Designing an antibody Fv against Darcynin 1

The starting design is an antibody Fv that sits across helices, strands and loops of Darcynin 1, from Actinomycetes.

Target: MINEAAATETRFVVFVHLTALPSWLRLPHERRAAVRADELLTAFAAHPRIHTQWIDVESYSAASSDILIAHVTDLADWNLLFEKLRDTSFFSEPYFRVDQILVGIEDGYRAAETGAGAA

Starting design: VH: EVQLVESGGGLVQPGGSLRLSCAASGFTINNYVMNWVRQAPGKGLEWVSYIKPNFDFSYYADSVKGRFTISRDNAKNSLYLQMNSLRAEDTAVYYCARLTFNPIDYTSDESGLYWGQGTLVTVSS VL: DIVMTQSPLSLPVTPGEPASISCRSSQSLLKSNGKNLLDWYLQKPGQSPQLLIYLASNRASGVPDRFSGSGSGTDFTLKISRVEAEDVGVYYCMQDLYKITFGQGTRLEIK

In silico complex, binder last:
């Protein structure tokens, strides 16, 4: 039973569907690891309030090779991170193509029940 | 109760190494962003490093990058800072600190750092 | 990087009188939900820092109501309505929106 509903932050989940491009696939594995560490992981690490996961879906999807999942409470914070990601070689060379971005509200049905939803 | 207890500080010569430890109790260290923050004598607070719940994600101040390594041991519920190639300017009290925001379960609206009591590192000839 | 700038750096205050400390960030700390990611700490002599104010205006547990925080975006203020002897120490603002950075500190002294 929900006895007291404290004002809680809206919880967003962002799904970035990605396809690894031939430029990435031609890189030796050591080079891929270095690019990931120096650029991608550095960008993620700078945002202490965003939790990210990188999911390999190539074996299970014909449409995408990877999905980046981000858990955020502030879409402006996500926008800042994604702008940094666009400057990395992952997206500027590019090594990956963005196929789709989905933004969801975790437990959005509960927000509608409490009247906390936006206009 | 949340507690953070630092240890491993001491006197070391320039170029030497030390390993700092922070024992955590009252919470699971792997669920939080954990930090090292230092304070040189008579100076302000300087963030040194943090490690995010995902074990692949650690970040360092430019002044220590390449010399210091943050890590955690989930079985011992402990945070570490390996400090190599120490310099006189690394002399400071080193604080272990937990970011109160939990990025895995972000329903809490608390923020800020919860601090340990610190351990002194002196780098001197 | 987000630079945090405090003013004044030294603040002598007569007991019983108000005090005000300013913190300015180089980038907005305002979240989409209207809350600001700005925290205030007090470091009393010989102690580790302790949280005073979180999200710009919320007092941490056990903090007397003579402390208040205000401001939004890039400009923030910590106020003490009546300074007491135990309020001596160094006050820091901090942000954790992008990396973690502290202001330079404001040393509050009785006199």
């Amino acid at each position: 039973m929900i006895n007291e509903a404290a004002a809680t932050e809206t919880r967003f989940v962002v799904f970035v569907h990605l396809t690894a491009l031939p430029s990435w696939l031609r890189l030796p594995h050591e080079r891929r690891a270095a690019v990931r560490a120096d650029e991608l992981l550095t960008a993620f690490a700078a945002h202490p309030r965003i939790h990210t996961q990188w999911i390999d879906v190539e074996s299970y999807s014909a449409a995408s090779s990877d999905i980046l999942i981000a858990h955020v409470t502030d879409l402006a914070d996500w926008n800042l991170l994604f702008e940094k990601l666009r400057d990395t070689s992952f997206f500027s060379e590019p090594y990956f193509r963005v196929d789709q971005i989905l933004v969801g509200i975790e437990d959005g049905y509960r927000a509608a029940e409490t009247g906390a939803g936006a206009a | 109760e949340v507690q953070l207890v630092e240890s491993g500080g001491g006197l070391v010569q320039p170029g030497g190494s030390l390993r700092l430890s922070c024992a955590a109790s009252g919470f699971t260290i792997n669920n939080y962003v954990m930090n090292w923050v230092r304070q040189a004598p008579g100076k302000g607070l300087e963030w040194v490093s943090y490690i995010k719940p995902n074990f692949d994600f650690s970040y360092y101040a430019d002044s220590v990058k390449g010399r210091f390594t943050i890590s955690r041991d989930n079985a011992k519920n402990s945070l570490y800072l390996q400090m190599n190639s120490l310099r006189a300017e690394d002399t400071a009290v080193y604080y272990c600190a937990r970011l109160t925001f939990n990025p895995i379960d972000y329903t809490s609206d608390e923020s800020g750092l919860y601090w340990g009591q610190g351990t002194l590192v002196t780098v001197s000839s | 990087d987000i630079v945090m700038t405090q003013s004044p750096l030294s603040l002598p205050v007569t007991p019983g009188e108000p005090a005000s400390i300013s913190c300015r960030s180089s980038q907005s700390l305002l979240k989409s939900n209207g809350k600001n990611l700005l925290d205030w700490y007090l470091q009393k002599p010989g102690q580790s820092p302790q949280l005073l104010i979180y999200l710009a205006s919320n007092r941490a547990s056990g903090v007397p109501d003579r402390f208040s925080g205000s401001g939004s975006g890039t400009d923030f203020t910590l106020k003490i309505s009546r300074v007491e002897a135990e309020d001596v120490g160094v006050y820091y603002c901090m942000q954790d929106l992008y990396k973690i950075t502290f202001g330079q500190g404001t040393r509050l002294e009785i006199k």

All structures here are computed, and outcomes are judged from their modelled interfaces, not measured. Numbering is sequential along each chain. Binder residues carry VH or VL; unlabelled residues are the target's.

CDR-H2 lies along the stretch from L41 to T52, and CDR-L3 covers A46 and H47. R49 sits among VH F101, VL L37 and VL D96, its salt-bridge partner. CDR-H3 also reaches H71 and T73, while CDR-L1 faces acidic E9 and D74. Each design is made from and compared with the reference, the best so far.

Problem 1. How does the starting design fare with VL K31R in CDR-L1 and VL K99G in CDR-L3?

Solution. It ranks better and becomes the reference. VL K31 pairs with E9 but lies near positive R49; arginine pairs with D77 instead, possibly easing repulsion, while VL K35 takes over E9. VL G99 keeps the backbone hydrogen bond to A46 without a side chain. Neither substitution can be credited alone.

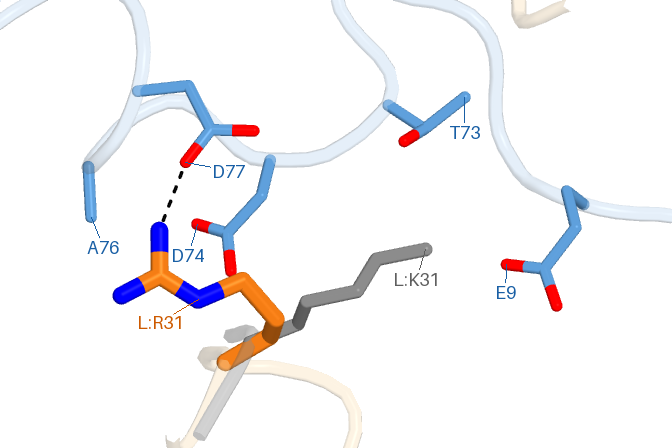
VL K31R near E9, D74 and D77, with the old side chain gray, the new orange and target residues blue. The close-ups each come from a single predicted structure, whose polar contacts are dashed; a bond that most other predictions lack is treated as absent in the text.

Problem 2. What follows from VL Y98R and VL G99V, both in CDR-L3?

Solution. The design ranks worse, with no reliable placement on the target. Arginine replaces a ring resting on A46, H47 and K84 and may be repelled by that lysine. Branched valine may strain the backbone bond to A46.

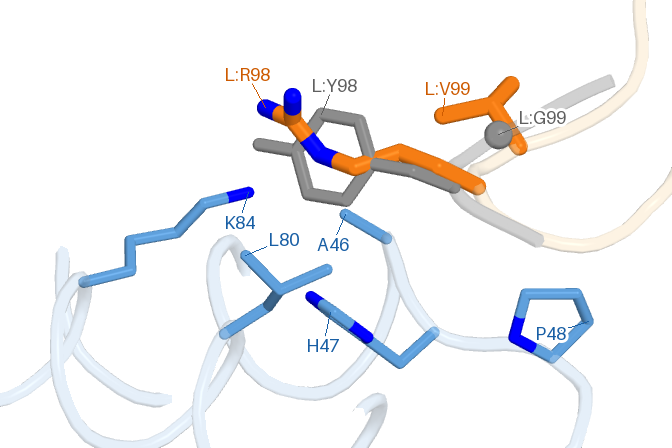
VL Y98R and VL G99V beside A46, H47 and K84.

Problem 3. What about VH K52M in CDR-H2, VH S111E in CDR-H3 and VL Y98F?

Solution. The set is predicted to be tolerated, ranking about level, so the reference stays. Methionine exchanges hydrogen bonds to the backbone of F44, H47 and I50 for packing against P48. Glutamate turns a hydrogen bond with R49 into a salt bridge but approaches negative E9, and phenylalanine loses K84. Gains and losses may cancel.

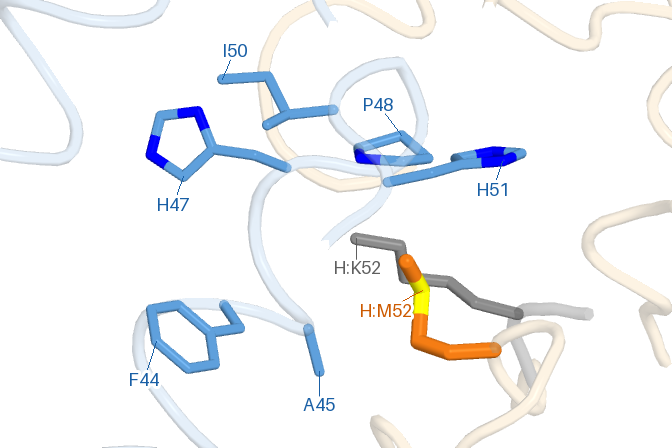
VH K52M among F44, A45, H47, P48 and I50.

Problem 4. How do VH D105E in CDR-H3 and VL G99I compare?

Solution. They rank far worse, leaving the binding geometry uncertain. VH D105 only grazes R11, which explains little. Isoleucine, like valine, branches next to the backbone and might disturb the A46 bond that both lysine and glycine allow.

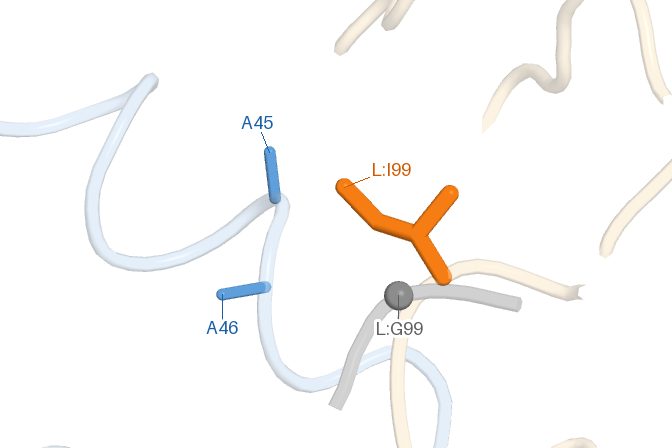
VL G99I beside A45 and A46.

Problem 5. What happens with VL R31Y and VL N33K in CDR-L1?

Solution. The pair is predicted to be damaging. Tyrosine lies against R49, D74 and D77 but cannot keep the D77 salt bridge. Lysine merely touches E9, where asparagine makes a hydrogen bond. Polar pairing seems to suit this acidic patch better than packing.

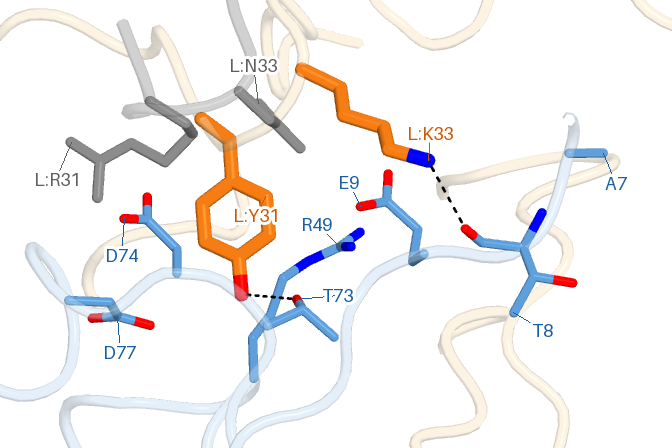
VL R31Y and VL N33K with E9, R49, D74 and D77.

Problem 6. Where do VL L97F and VL Y98F in CDR-L3 leave the design?

Solution. It ranks better, and both substitutions enter the reference. Where leucine only brushes the target, VL F97 rests against H47 and D77 and hydrogen-bonds to H47 through its backbone. VL F98 keeps A46 and H47 but loses K84. Fuller packing by VL F97 may help, as may new VH contacts with L40, P48 and H51.

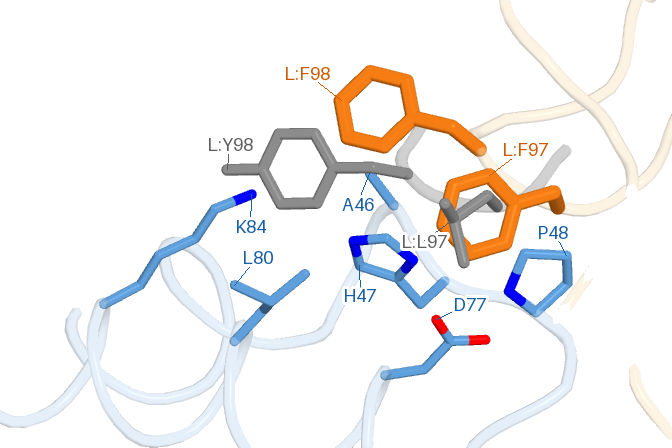
VL L97F and VL Y98F near A46, H47, D77 and K84.

Problem 7. What is the effect of VH I104L in CDR-H3 with VL R31L?

Solution. The ranking worsens. Either isomer at VH 104 contacts H71, whereas VL L31 gives up the D77 salt bridge and sets a nonpolar group against charged D74. That looks the likelier cost.

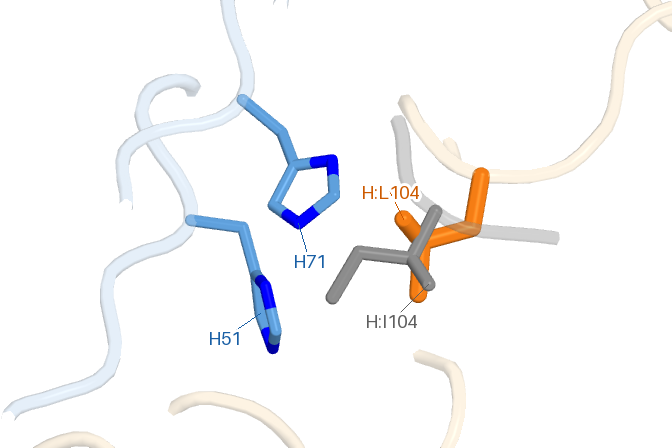
VH I104L beside H51 and H71.

Problem 8. How does VH Y106G in CDR-H3 fare alongside the reversion VL F97L?

Solution. This design ranks worse. Leucine touches D77 and L80 but loses the packing and hydrogen bond at H47. VH 106 only skims the target before and after, though glycine may loosen the loop, since VH P103 leaves H71.

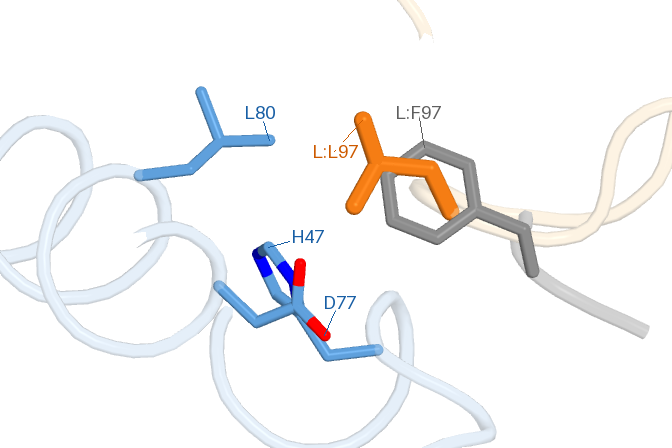
VL F97L with H47, D77 and L80.

Problem 9. What comes of VH S111E with VL L37Q in CDR-L1?

Solution. The combination is predicted to be severely damaging, and no dependable complex emerges. Both original residues contact R49. Because the glutamate is tolerated in design 3, suspicion falls on replacing leucine's nonpolar support for R49 with a polar amide.

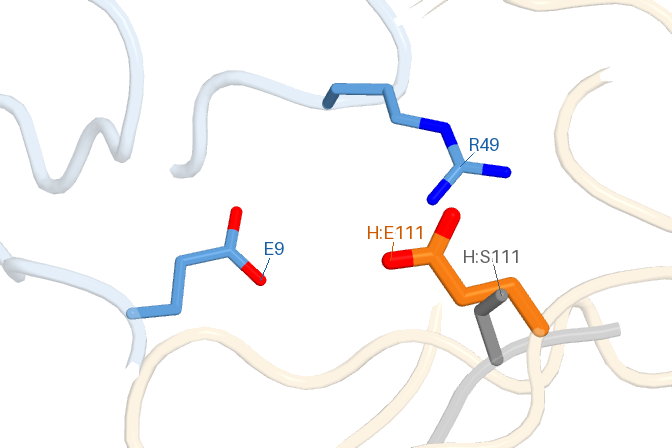
VH S111E near E9 and R49.

Problem 10. What if VH K52M and VH S111E come with VH T100L in CDR-H3?

Solution. The design ranks better and is the new reference. Methionine gives up lysine's hydrogen bonds and lies against A45, P48 and H51. Glutamate forms a salt bridge with R49, now without the close approach to E9. VH 100 has no stable target contact either way, but leucine may reshape the loop, as VH N102 gains H51 and VH P103 gains V72. Design 3 lacks both VH L100 and VL F97, so either could explain the difference.

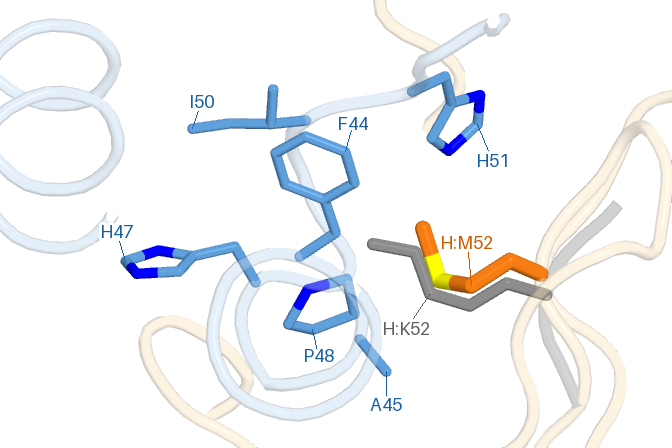
VH K52M with A45, P48 and H51.

Problem 11. How do VH Y59Q in CDR-H2 and VH P103L in CDR-H3 perform?

Solution. They rank far worse, with no trustworthy arrangement. Glutamine removes a ring that covers A45 and A46. Leucine replaces a proline fitted against H51, H71 and V72, whose rigidity may shape the loop. Either loss could be responsible.

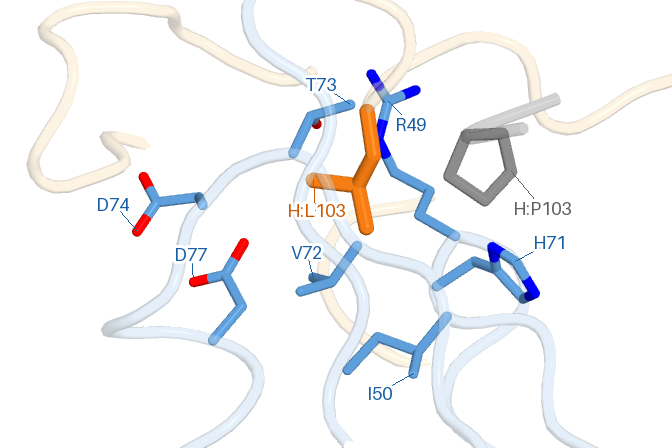
VH P103L, laid onto the reference pose, near H71, V72 and T73.

Problem 12. What results from VH Y106G with VL F98P?

Solution. The design ranks far worse and cannot be placed reliably. In the reference, VH Y106 now contacts E9 and T73, and VL F98 covers A46 and H47. Both aromatic rings go, and proline may also distort CDR-L3.

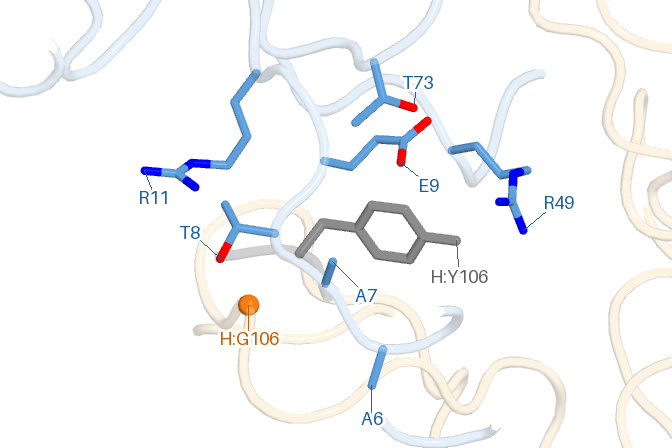
VH Y106G, laid onto the reference pose, near E9, R11 and T73.

Problem 13. What about VH F101E in CDR-H3, VL S32K in CDR-L1 and VL F98W?

Solution. Together they are predicted to be highly damaging, with the docking unresolved. Glutamate removes the ring against R49 and T73, lysine removes a hydroxyl bonded to D74, and tryptophan may crowd A46 and H47. Their effects cannot be separated here.

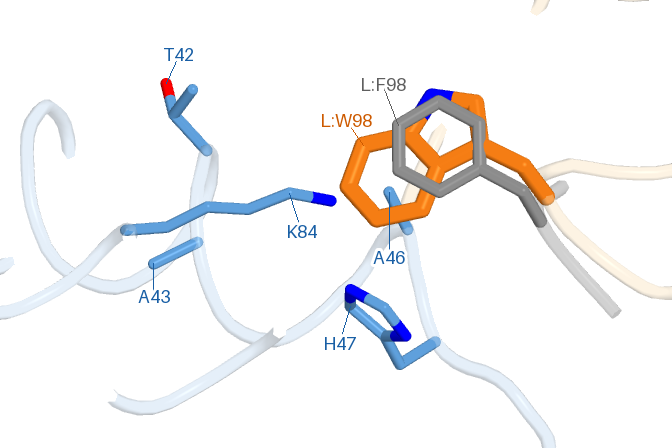
VL F98W, laid onto the reference pose, near A46, H47 and K84.

Problem 14. How does the design respond to VH S58N in CDR-H2 and VH S108T in CDR-H3?

Solution. It ranks far worse, and its position on the target becomes uncertain. VH S58 hardly reaches L41 and A45, and VH S108 has no lasting contact, so the contacts do not explain this.

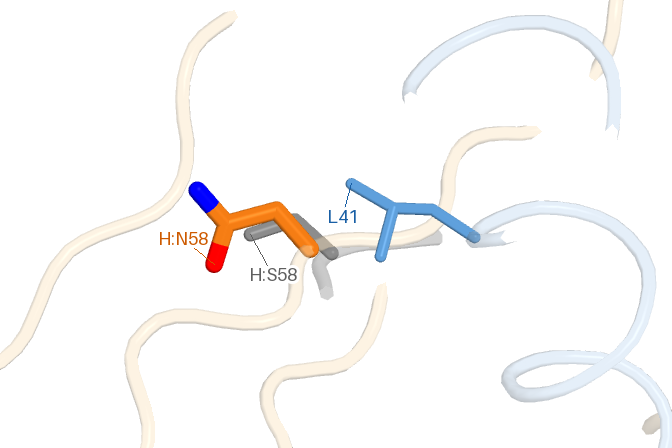
VH S58N beside L41.

Problem 15. What do VH F101W and the framework substitution VL Y54F do?

Solution. They rank worse. Tryptophan keeps R49 and T73 and adds a hydrogen bond to the R49 backbone, but VH N102 loses H51 and VH P103 loses V72. The larger ring may displace its neighbours. VL 54 makes no consistent contact in either form, though an indirect effect is possible.

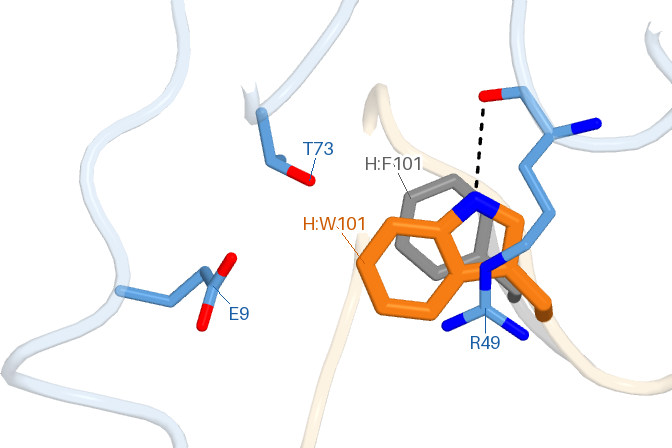
VH F101W with E9, R49 and T73.

Problem 16. Where does VH F101E rank when paired with VH I104E?

Solution. It ranks far worse, without a credible binding mode. Glutamate might seem a partner for R49, but that arginine already pairs with VH E111 and VL D96. The substitutions probably crowd negative charge while sacrificing nonpolar contact with R49, T73 and H71.

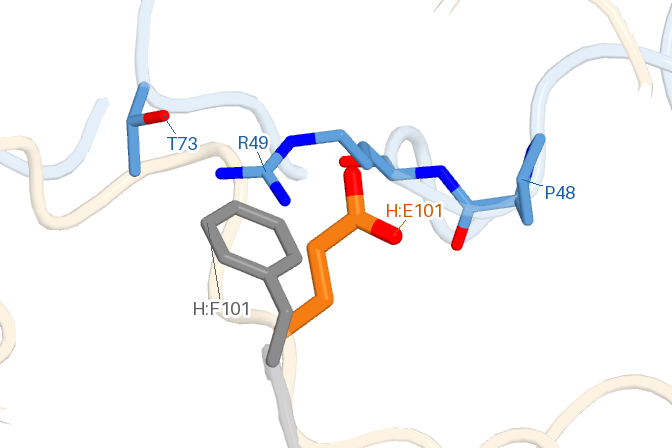
VH F101E, laid onto the reference pose, near P48, R49 and T73.

Problem 17. What happens with VH F101E and VL S32K alone?

Solution. The pair is predicted to be severely damaging, with no settled placement, so design 13's drop does not require its tryptophan. Losing the ring on R49 and T73 is common to every VH F101E design, but losing serine's bond to D74 may also matter.

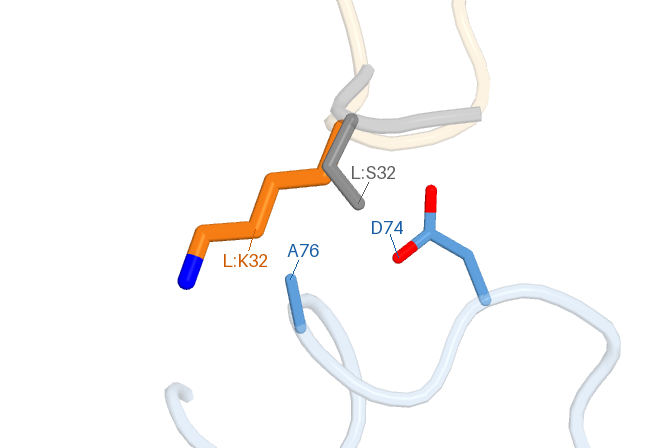
VL S32K, laid onto the reference pose, near D74 and A76.

The best overall is design 10, carrying VH K52M, VH T100L, VH S111E, VL K31R, VL L97F, VL Y98F and VL K99G. It ranks far better than the start, and its predicted interface is moderately confident.

Final design: VH: EVQLVESGGGLVQPGGSLRLSCAASGFTINNYVMNWVRQAPGKGLEWVSYIMPNFDFSYYADSVKGRFTISRDNAKNSLYLQMNSLRAEDTAVYYCARLLFNPIDYTSDEEGLYWGQGTLVTVSS VL: DIVMTQSPLSLPVTPGEPASISCRSSQSLLRSNGKNLLDWYLQKPGQSPQLLIYLASNRASGVPDRFSGSGSGTDFTLKISRVEAEDVGVYYCMQDFFGITFGQGTRLEIK

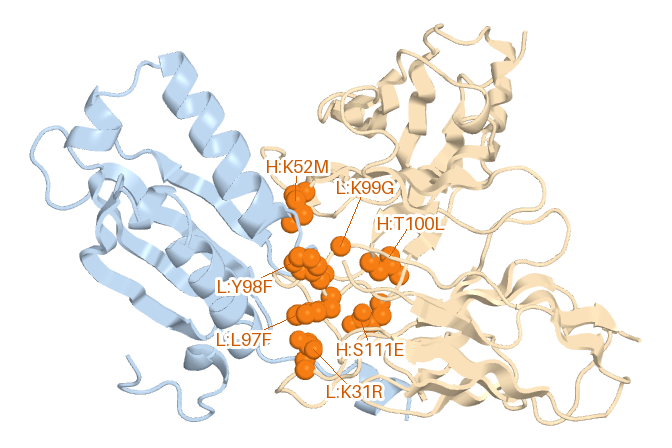
The final complex, with the target pale blue, the binder pale orange and side chains that differ from the start as orange spheres.

The predictions favor surrounding R49 with nonpolar side chains at VH 101 and VL 37 and acids at VH 111 and VL 96. The acidic patch is best matched by arginine at VL 31 for D77, serine at VL 32 for D74 and lysine at VL 35 for E9. From L40 to H51, they favor aromatic rings at VH 50, VH 57, VH 59 and VL 98, methionine at VH 52 and glycine at VL 99. VL F97 covers D77 and L80, while VH P103 and VH I104 rest against H71.

Because the substitutions come in groups, individual preferences remain inferences. The predictions argue against polar replacements for the packing around R49, an oversized ring at VH 101, uncharged residues at VL 31, valine or isoleucine at VL 99, and removing the aromatic rings at VH 106 or VL 98.